A binder to this site on the DUF3861 domain-containing protein from Pleomorphomonas faces a mixed chemical problem. Leucine, methionine and phenylalanine side chains lie among lysines, arginines and carboxylates, so covering the nonpolar surface also means accommodating the charges around it.

The target sequence is: MPNAKENILAKHRFRVTVDAVPEAAERPLSFEFDSHDDLIALADRLGKTGDDDLLFLVGLKLFGEALLARRDDPLFKDFRPHFGELMKAIKGRRD

The starting binder, a 113-residue nanobody, is: QVQLQESGGGLVQPGGSLRLSCAASGTSVDIFAMGWYRQAPGKERELVASIGEFGTTEYAESVEGRFTISRDNVKNTLYLQMNSLKPEDTAMYYCRDFGSGSWGQGTQVTVSS

Predicted structure:
Amino acid sequence: MPNAKENILAKHRFRVTVDAVPEAAERPLSFEFDSHDDLIALADRLGKTGDDDLLFLVGLKLFGEALLARRDDPLFKDFRPHFGELMKAIKGRRD
Amino acid sequence: QVQLQESGGGLVQPGGSLRLSCAASGTSVDIFAMGWYRQAPGKERELVASIGEFGTTEYAESVEGRFTISRDNVKNTLYLQMNSLKPEDTAMYYCRDFGSGSWGQGTQVTVSS
């Protein structure tokens, strides 16, 4: 398999754990991923501390990284430009 | 269709500087991560600098402190400022949009006395 370092320099690698509340799951989900941004530093810089803000930011970053990993997946072939338009809107930019 | 066009390469003496440009169309330079790669003769193409969609920059150890990746959202252009150039930096340099996987055609950088 290709070395992950060939596509990302000086990795920002994170662990995601999804567990149930109020009762912990027997088998919570856990996975690691590489990110092109430092997600924790980004959250701090943007002042995101509440659950709704973190849900959006973390969800956005996870999905964005998944889109890059799946760039050849025909499921997303026609969608990717729309994600780009969402990113522009989030950044307050116009075409 | 994402299109990327590099420019700014050339012949330079050791210790010199160059700024590479990558003009983009069909995408914005700040909505997906992007990177600069280089390929020297007989070697594999290697990633030397990247910038995340939220601005995090990363560099290969061999260029850390000498190269700076940046972008201009108005001109829709990705840059690589290369300072303190060494003969081992001689290579064809390519930009890549990680969202589409697209490559530019490359611009040659040659560092020799």

Both chains are numbered sequentially, with no antibody numbering scheme. All structures and effects described here are computational predictions that have not been checked by experiment.

At the outset, the binder's CDR1 lies against the target's helices, CDR2 gathers around target D37, and CDR3 reaches target H36, L68, R71 and R80. Each mutant is built on the best design so far, the parent sequence, and compared with it. Mutations are always in the binder.

The D30E+G99N double mutation severely compromises predicted affinity for the target. In the parent, D30 in CDR1 holds target K91 by a salt bridge and a backbone hydrogen bond, while the backbone of G99 in CDR3 bonds to target R80. The mutant keeps the acid but lengthens it, and adds a side chain where glycine had none. No reliable pose emerges, and the damage cannot be assigned to either change.

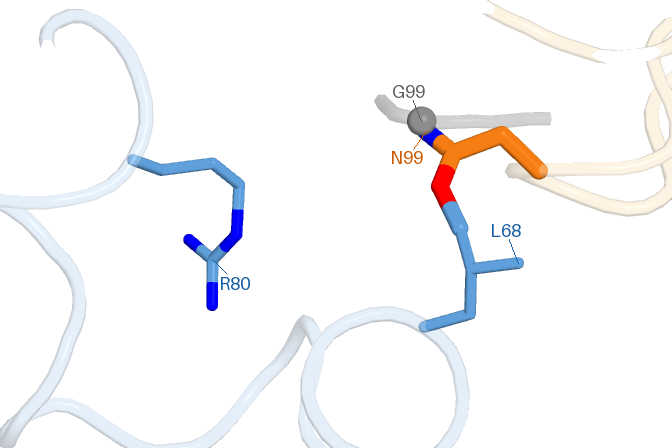
G99N is shown near target L68 and R80, with the old side chain gray, the new one orange and target residues blue, as in all the close-ups. Throughout, dashed lines are the polar contacts of just the one model drawn; the discussion ignores those that don't recur across predictions.

If the binder is given E53W, it will likely bind the target far worse. E53 in CDR2 sits close to the target's acidic D37 and E65, but it also forms a salt bridge with K61, touches M87 and bonds through its backbone to D37 and K91. With tryptophan, the binder cannot be placed with confidence. Presumably the lost charge pair, the bulky indole or both outweigh any relief from repulsion.

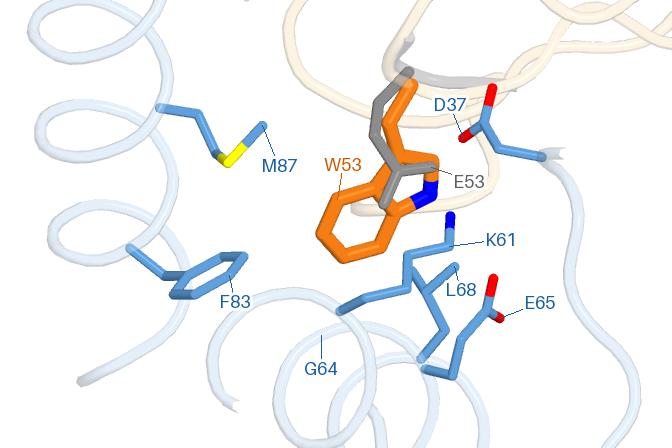
E53W is shown among target D37, K61, E65, L68, F83 and M87.

In the presence of F32W, predicted binding appears enhanced. F32 in CDR1 rests against target L68, R80 and F83, and tryptophan keeps these neighbors while reaching L67 as well. The larger ring probably fills this mostly nonpolar patch more completely, enough to offset the loss of the salt bridge from D30 to target K91 and the bond from G99 to target R80. F32W enters the parent sequence.

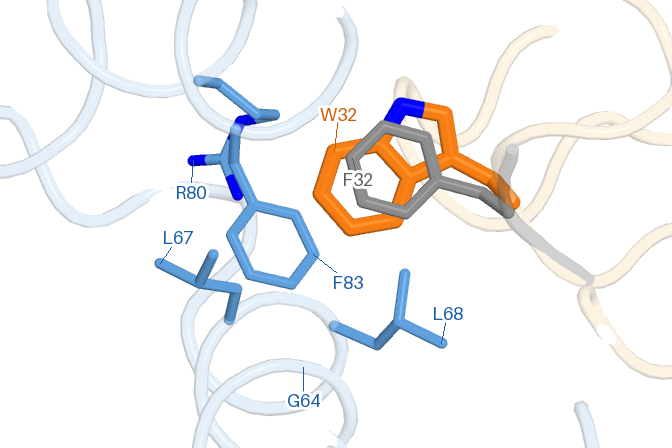
F32W is shown with target G64, L67, L68, R80 and F83.

Predicted binding strength for the E58N+G99L variant is much lower than for the parent. E58 in CDR2 lies along target L9, K11 and H12 and hydrogen-bonds to the histidine, whereas G99 now only grazes target L68, R71 and R80. The mutant has no dependable pose. Shortening and neutralizing the glutamate could be responsible, as could a leucine near those arginines.

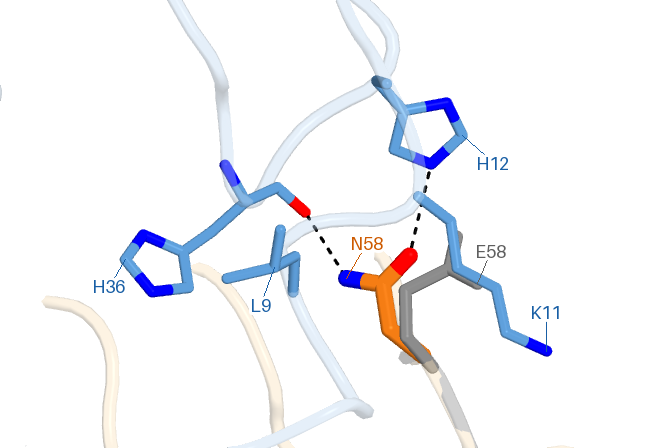
E58N is shown beside target L9, K11, H12 and H36.

The Y59M mutation boosts predicted affinity. Y59 in CDR2 makes only glancing contact with target L9 and K11, while M59 forms a backbone hydrogen bond to K11. Since that bond does not use the methionine side chain, the effect may be indirect, with a flexible residue letting the main chain settle closer. D30 regains its salt bridge to target K91, although binder Y37 and R96 lose their bonds to target N7 and T56 slips off target H12. Y59M joins F32W in the parent.

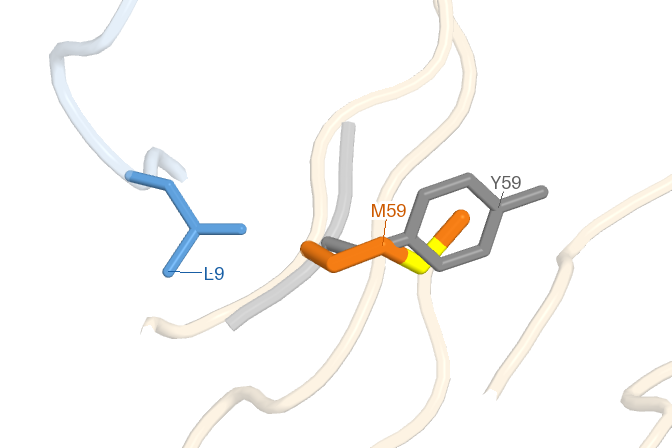
Y59M is shown next to target L9.

Given F98R, the binder will likely bind much more weakly. The ring of F98 in CDR3 sits against target N7, H36 and L68, and the arginine mutant yields no trustworthy pose. A plausible reading is that this spot suits a flat, nonpolar group better than a positive charge, particularly with target R71 nearby.

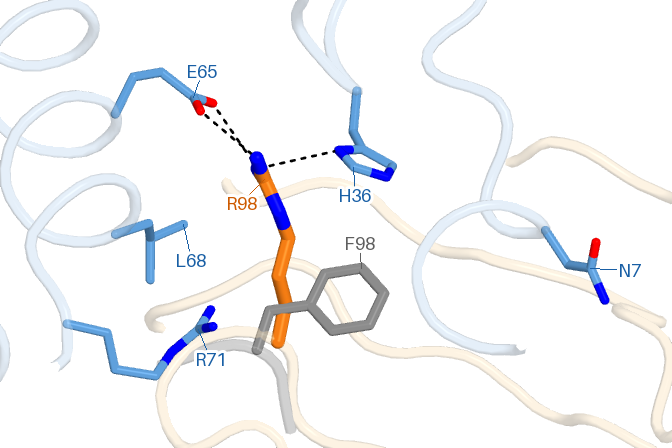
F98R is shown with target N7, H36, E65, L68 and R71.

With D30Y, modelled binding appears greatly diminished. In this parent, D30 pairs with target K91 and R93 and keeps its backbone bond to K91. Tyrosine gives all this up and lies against target G84 and M87, while binder I31 loses its hold on G84, M87 and K88. The pose shifts, and G99 picks up a backbone bond to target R71. The ring seems to compete for surface that its neighbor already covers.

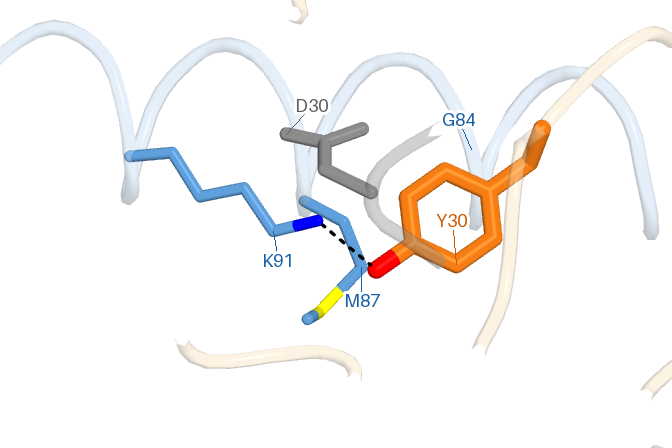
D30Y is shown with target G84, M87 and K91, the old binder laid onto the new pose.

Binding strength for the D30Y+I31T variant is predicted to fall far below the parent's. Y30 again occupies target G84 and M87, and the smaller, polar T31 merely brushes K91. In the shifted pose, W32 gains target G64, but F54 loses its backbone bond to target R45, and framework Y37 and L47 let go of target E6 and I8. Shrinking the neighbor does not rescue the tyrosine, though the cost of I31T alone is unknown.

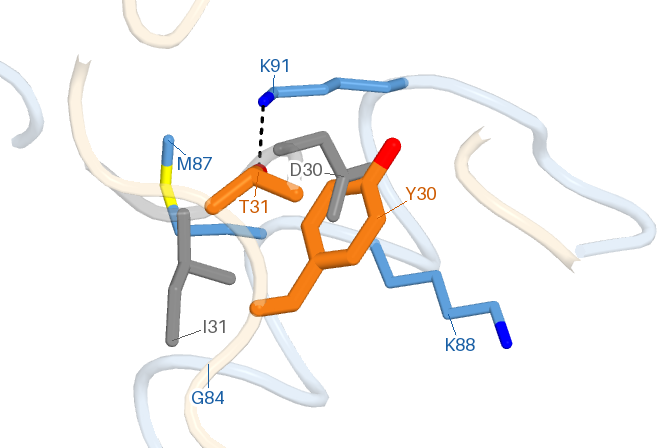
D30Y+I31T is shown with target G84, M87, K88 and K91, the old binder laid onto the new pose.

The I31L+E58K pair sharply reduces predicted affinity. L31 retains target M87 and K88 but misses G84. K58 touches only target A10, abandoning the glutamate's contacts with L9, K11 and H12. Binder L47 also moves from target I8 and L9 to A10, and new contacts from S50 and T56 do not make up the difference. Reversing the charge beside target K11 is a reasonable suspect, but the leucine may contribute.

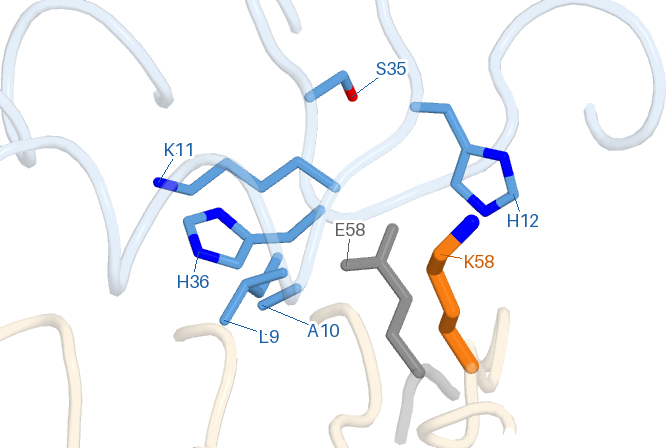
E58K is shown with target L9, A10, K11, H12, S35 and H36.

If the binder is given G55E+T56S, it will likely bind about as well as before. Both CDR2 positions keep their backbone bonds to target D37, and serine reproduces the threonine's other hydrogen bonds to D37 and the D38 backbone, giving up only its packing against D38. E55 gains a salt bridge to target K91 as D30 loses its own, so the lysine may simply be changing partners. Smaller rearrangements around I31, F54 and E58 run in both directions. The parent stays as it is.

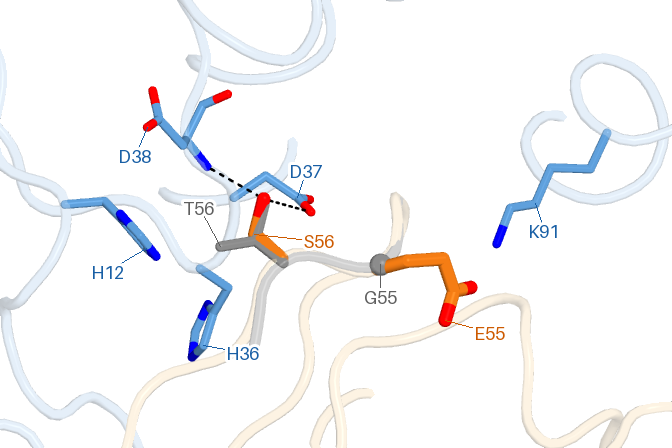
G55E+T56S is shown with target H12, H36, D37, D38 and K91.

In the presence of S28G, predicted binding is drastically weakened. S28 in CDR1 hardly meets target K88 and R93 in this parent, yet the glycine mutant has no credible pose. The contacts do not explain this, although glycine might loosen the loop that presents D30, I31 and W32.

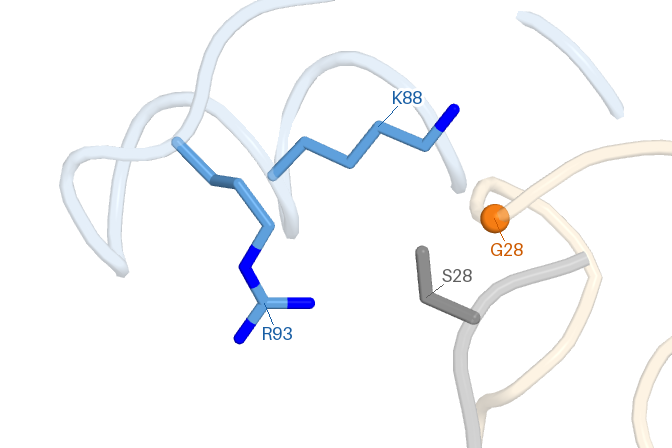
S28G is shown near target K88 and R93, the mutant laid onto the earlier design's pose.

Computed binding strength for the F54L variant is far lower than for the parent. F54 in CDR2 nestles among target D37, L42, L60, K61, M87 and K91, with backbone bonds to D37 and R45. Leucine reaches only D37 and L42 and loses the R45 bond. Elsewhere, E53, F98 and D30 lose contact with target M87, L68 and K91, respectively, although F98 gains a backbone bond to target R71. Hydrophobicity alone seems insufficient in a pocket that calls for the reach of a ring.

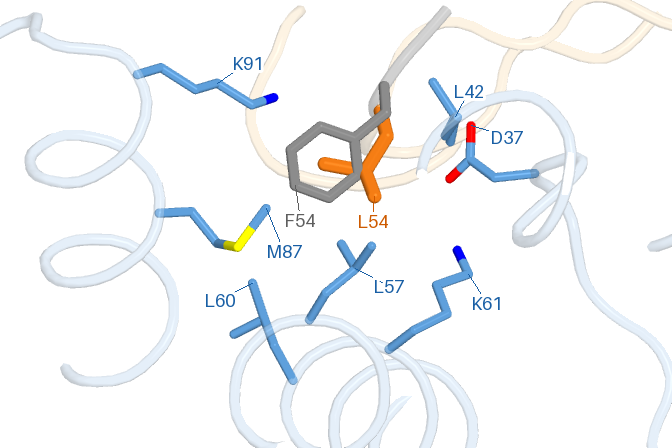
F54L is shown among target D37, L42, L57, L60, K61, M87 and K91.

The A33L mutation lowers predicted affinity. A33 in CDR1 touches target H36, and leucine adds L68. However, E53 loses its backbone bond to target D37, Y37 its bond to target E6, and D30 its salt bridge to target K91. The extra bulk may wedge the surfaces apart, costing more than the new contact returns.

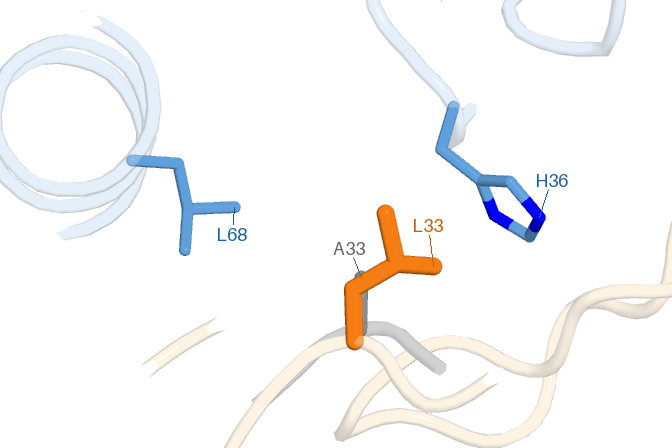
A33L is shown with target H36 and L68.

Given T56S+G99N, the binder will likely bind the target better. S56 again preserves the hydrogen bonds to target D37 and D38, while N99 lies against target R80 and hydrogen-bonds to it, where glycine scarcely made contact. Binder T57 gains a backbone bond to target H12, and E58 trades its H12 bond for bonds to the target backbone at L9 and A10. D30 loses its salt bridge to target K91, and F98 leaves target L68.

The R80 contact is an attractive explanation, but neither mutation is tested alone. G99N is evidently acceptable here, which casts suspicion on D30E in the first mutant, though that had a different parent. Both mutations are carried forward.

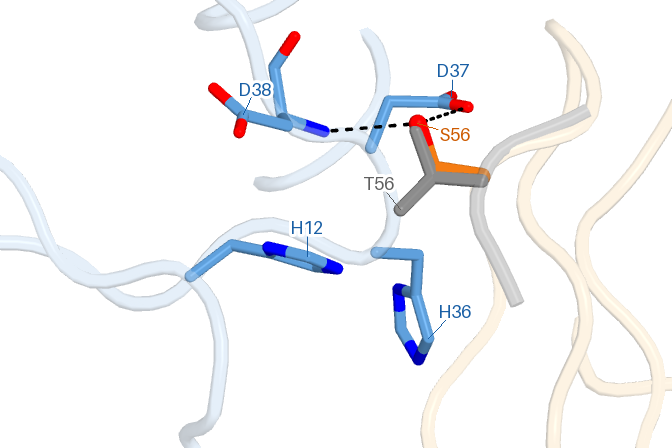
T56S is shown with target H12, H36, D37 and D38.

With S100F, predicted binding appears diminished. Serine and phenylalanine at this CDR3 position both just skim target R71, so the ring buys no new interaction. Meanwhile W32 loses target L67 and T57 its bond to target H12, suggesting an indirect disturbance of the fit.

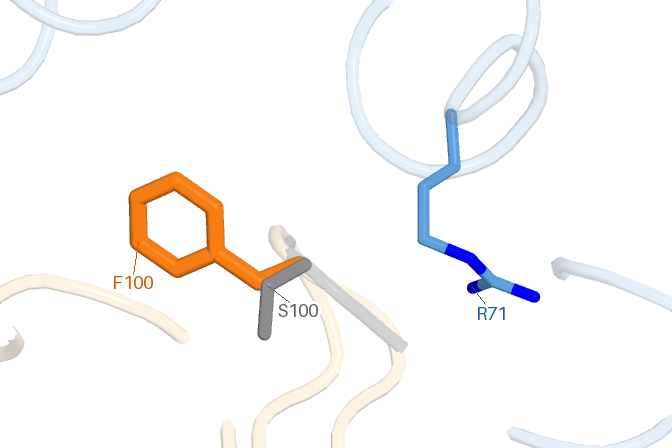
S100F is shown near target R71.

Binding strength for the W32D variant is expected to be much lower than for the parent. W32 now covers target L67, L68 and F83, and with aspartate no convincing pose is found. A short carboxylate would leave that patch uncovered and be costly to bury against it.

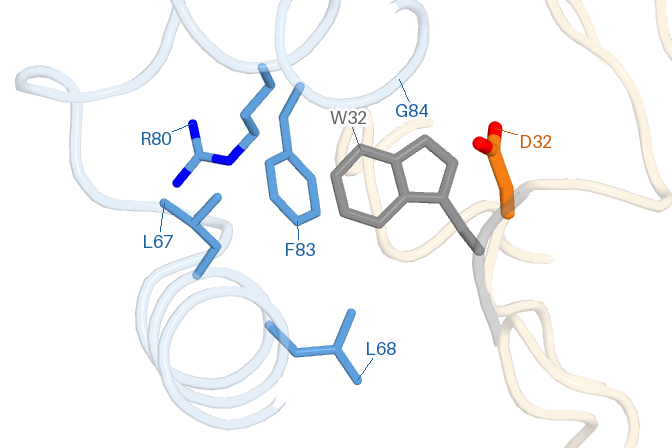
W32D is shown with target L67, L68, R80, F83 and G84.

The W32L mutation severely compromises predicted affinity. Leucine keeps the nonpolar character that suits target L67, L68 and F83, yet it too gives no reliable pose. Since tryptophan outperforms phenylalanine and leucine falls far short, the patch seems to want a broad aromatic surface.

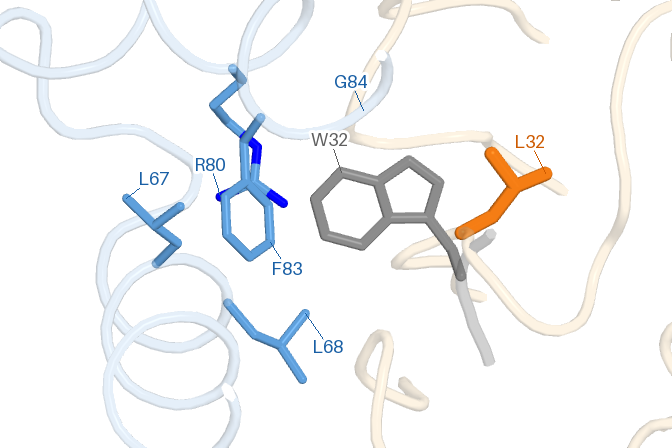
W32L is shown with target L67, L68, R80, F83 and G84.

If the binder is given S100P, it will likely bind the target worse. Proline, like serine, sits at the fringe of target R71, so the contacts offer no explanation. Its rigid backbone might constrain CDR3 next to N99.

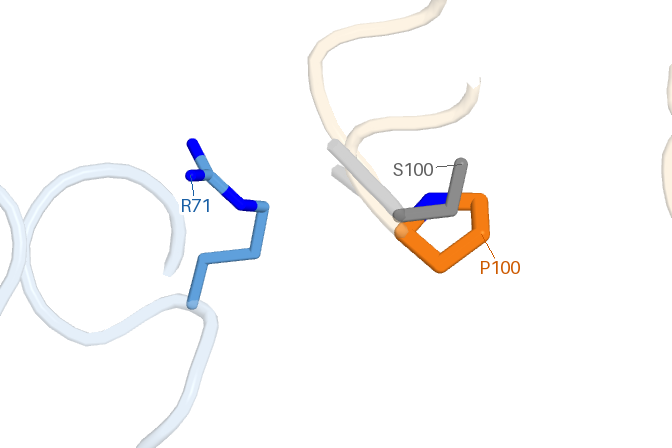
S100P is shown near target R71.

The best design overall carries F32W+T56S+Y59M+G99N. It has a confidently modelled interface and is predicted to bind far better than the starting nanobody.

Its sequence is: QVQLQESGGGLVQPGGSLRLSCAASGTSVDIWAMGWYRQAPGKERELVASIGEFGSTEMAESVEGRFTISRDNVKNTLYLQMNSLKPEDTAMYYCRDFNSGSWGQGTQVTVSS

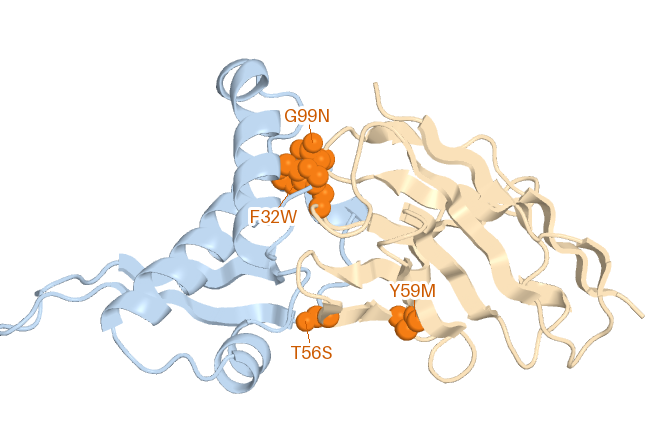
The final complex is shown with the target pale blue, the binder pale orange and the side chains that differ from the start as orange spheres.

The predictions favor a binder with aromatic anchors: tryptophan at position 32 against target L67, L68 and F83, phenylalanine at 54 among target L42, L60 and M87, and phenylalanine at 98 beside target N7 and H36. Around these, they favor isoleucine at 31 over target G84 and M87, and a small alanine at 33.

The polar surface appears best served by glutamate at 53 facing target K61, a small hydroxyl side chain at 56 for target D37 and D38, and aspartate at 30 near target K91 and R93, although the salt bridge to K91 is itself dispensable. Glutamate at 58 and methionine at 59 suit the target's stretch from L9 to H12, and asparagine at 99 suits R80. The support for I31, S56, E58 and N99 comes only from paired mutations.

The models argue against shrinking or charging the aromatic anchors, adding bulk at 30, 33 or 53, and placing glycine at 28 or phenylalanine or proline at 100, where serine fares better despite making little contact.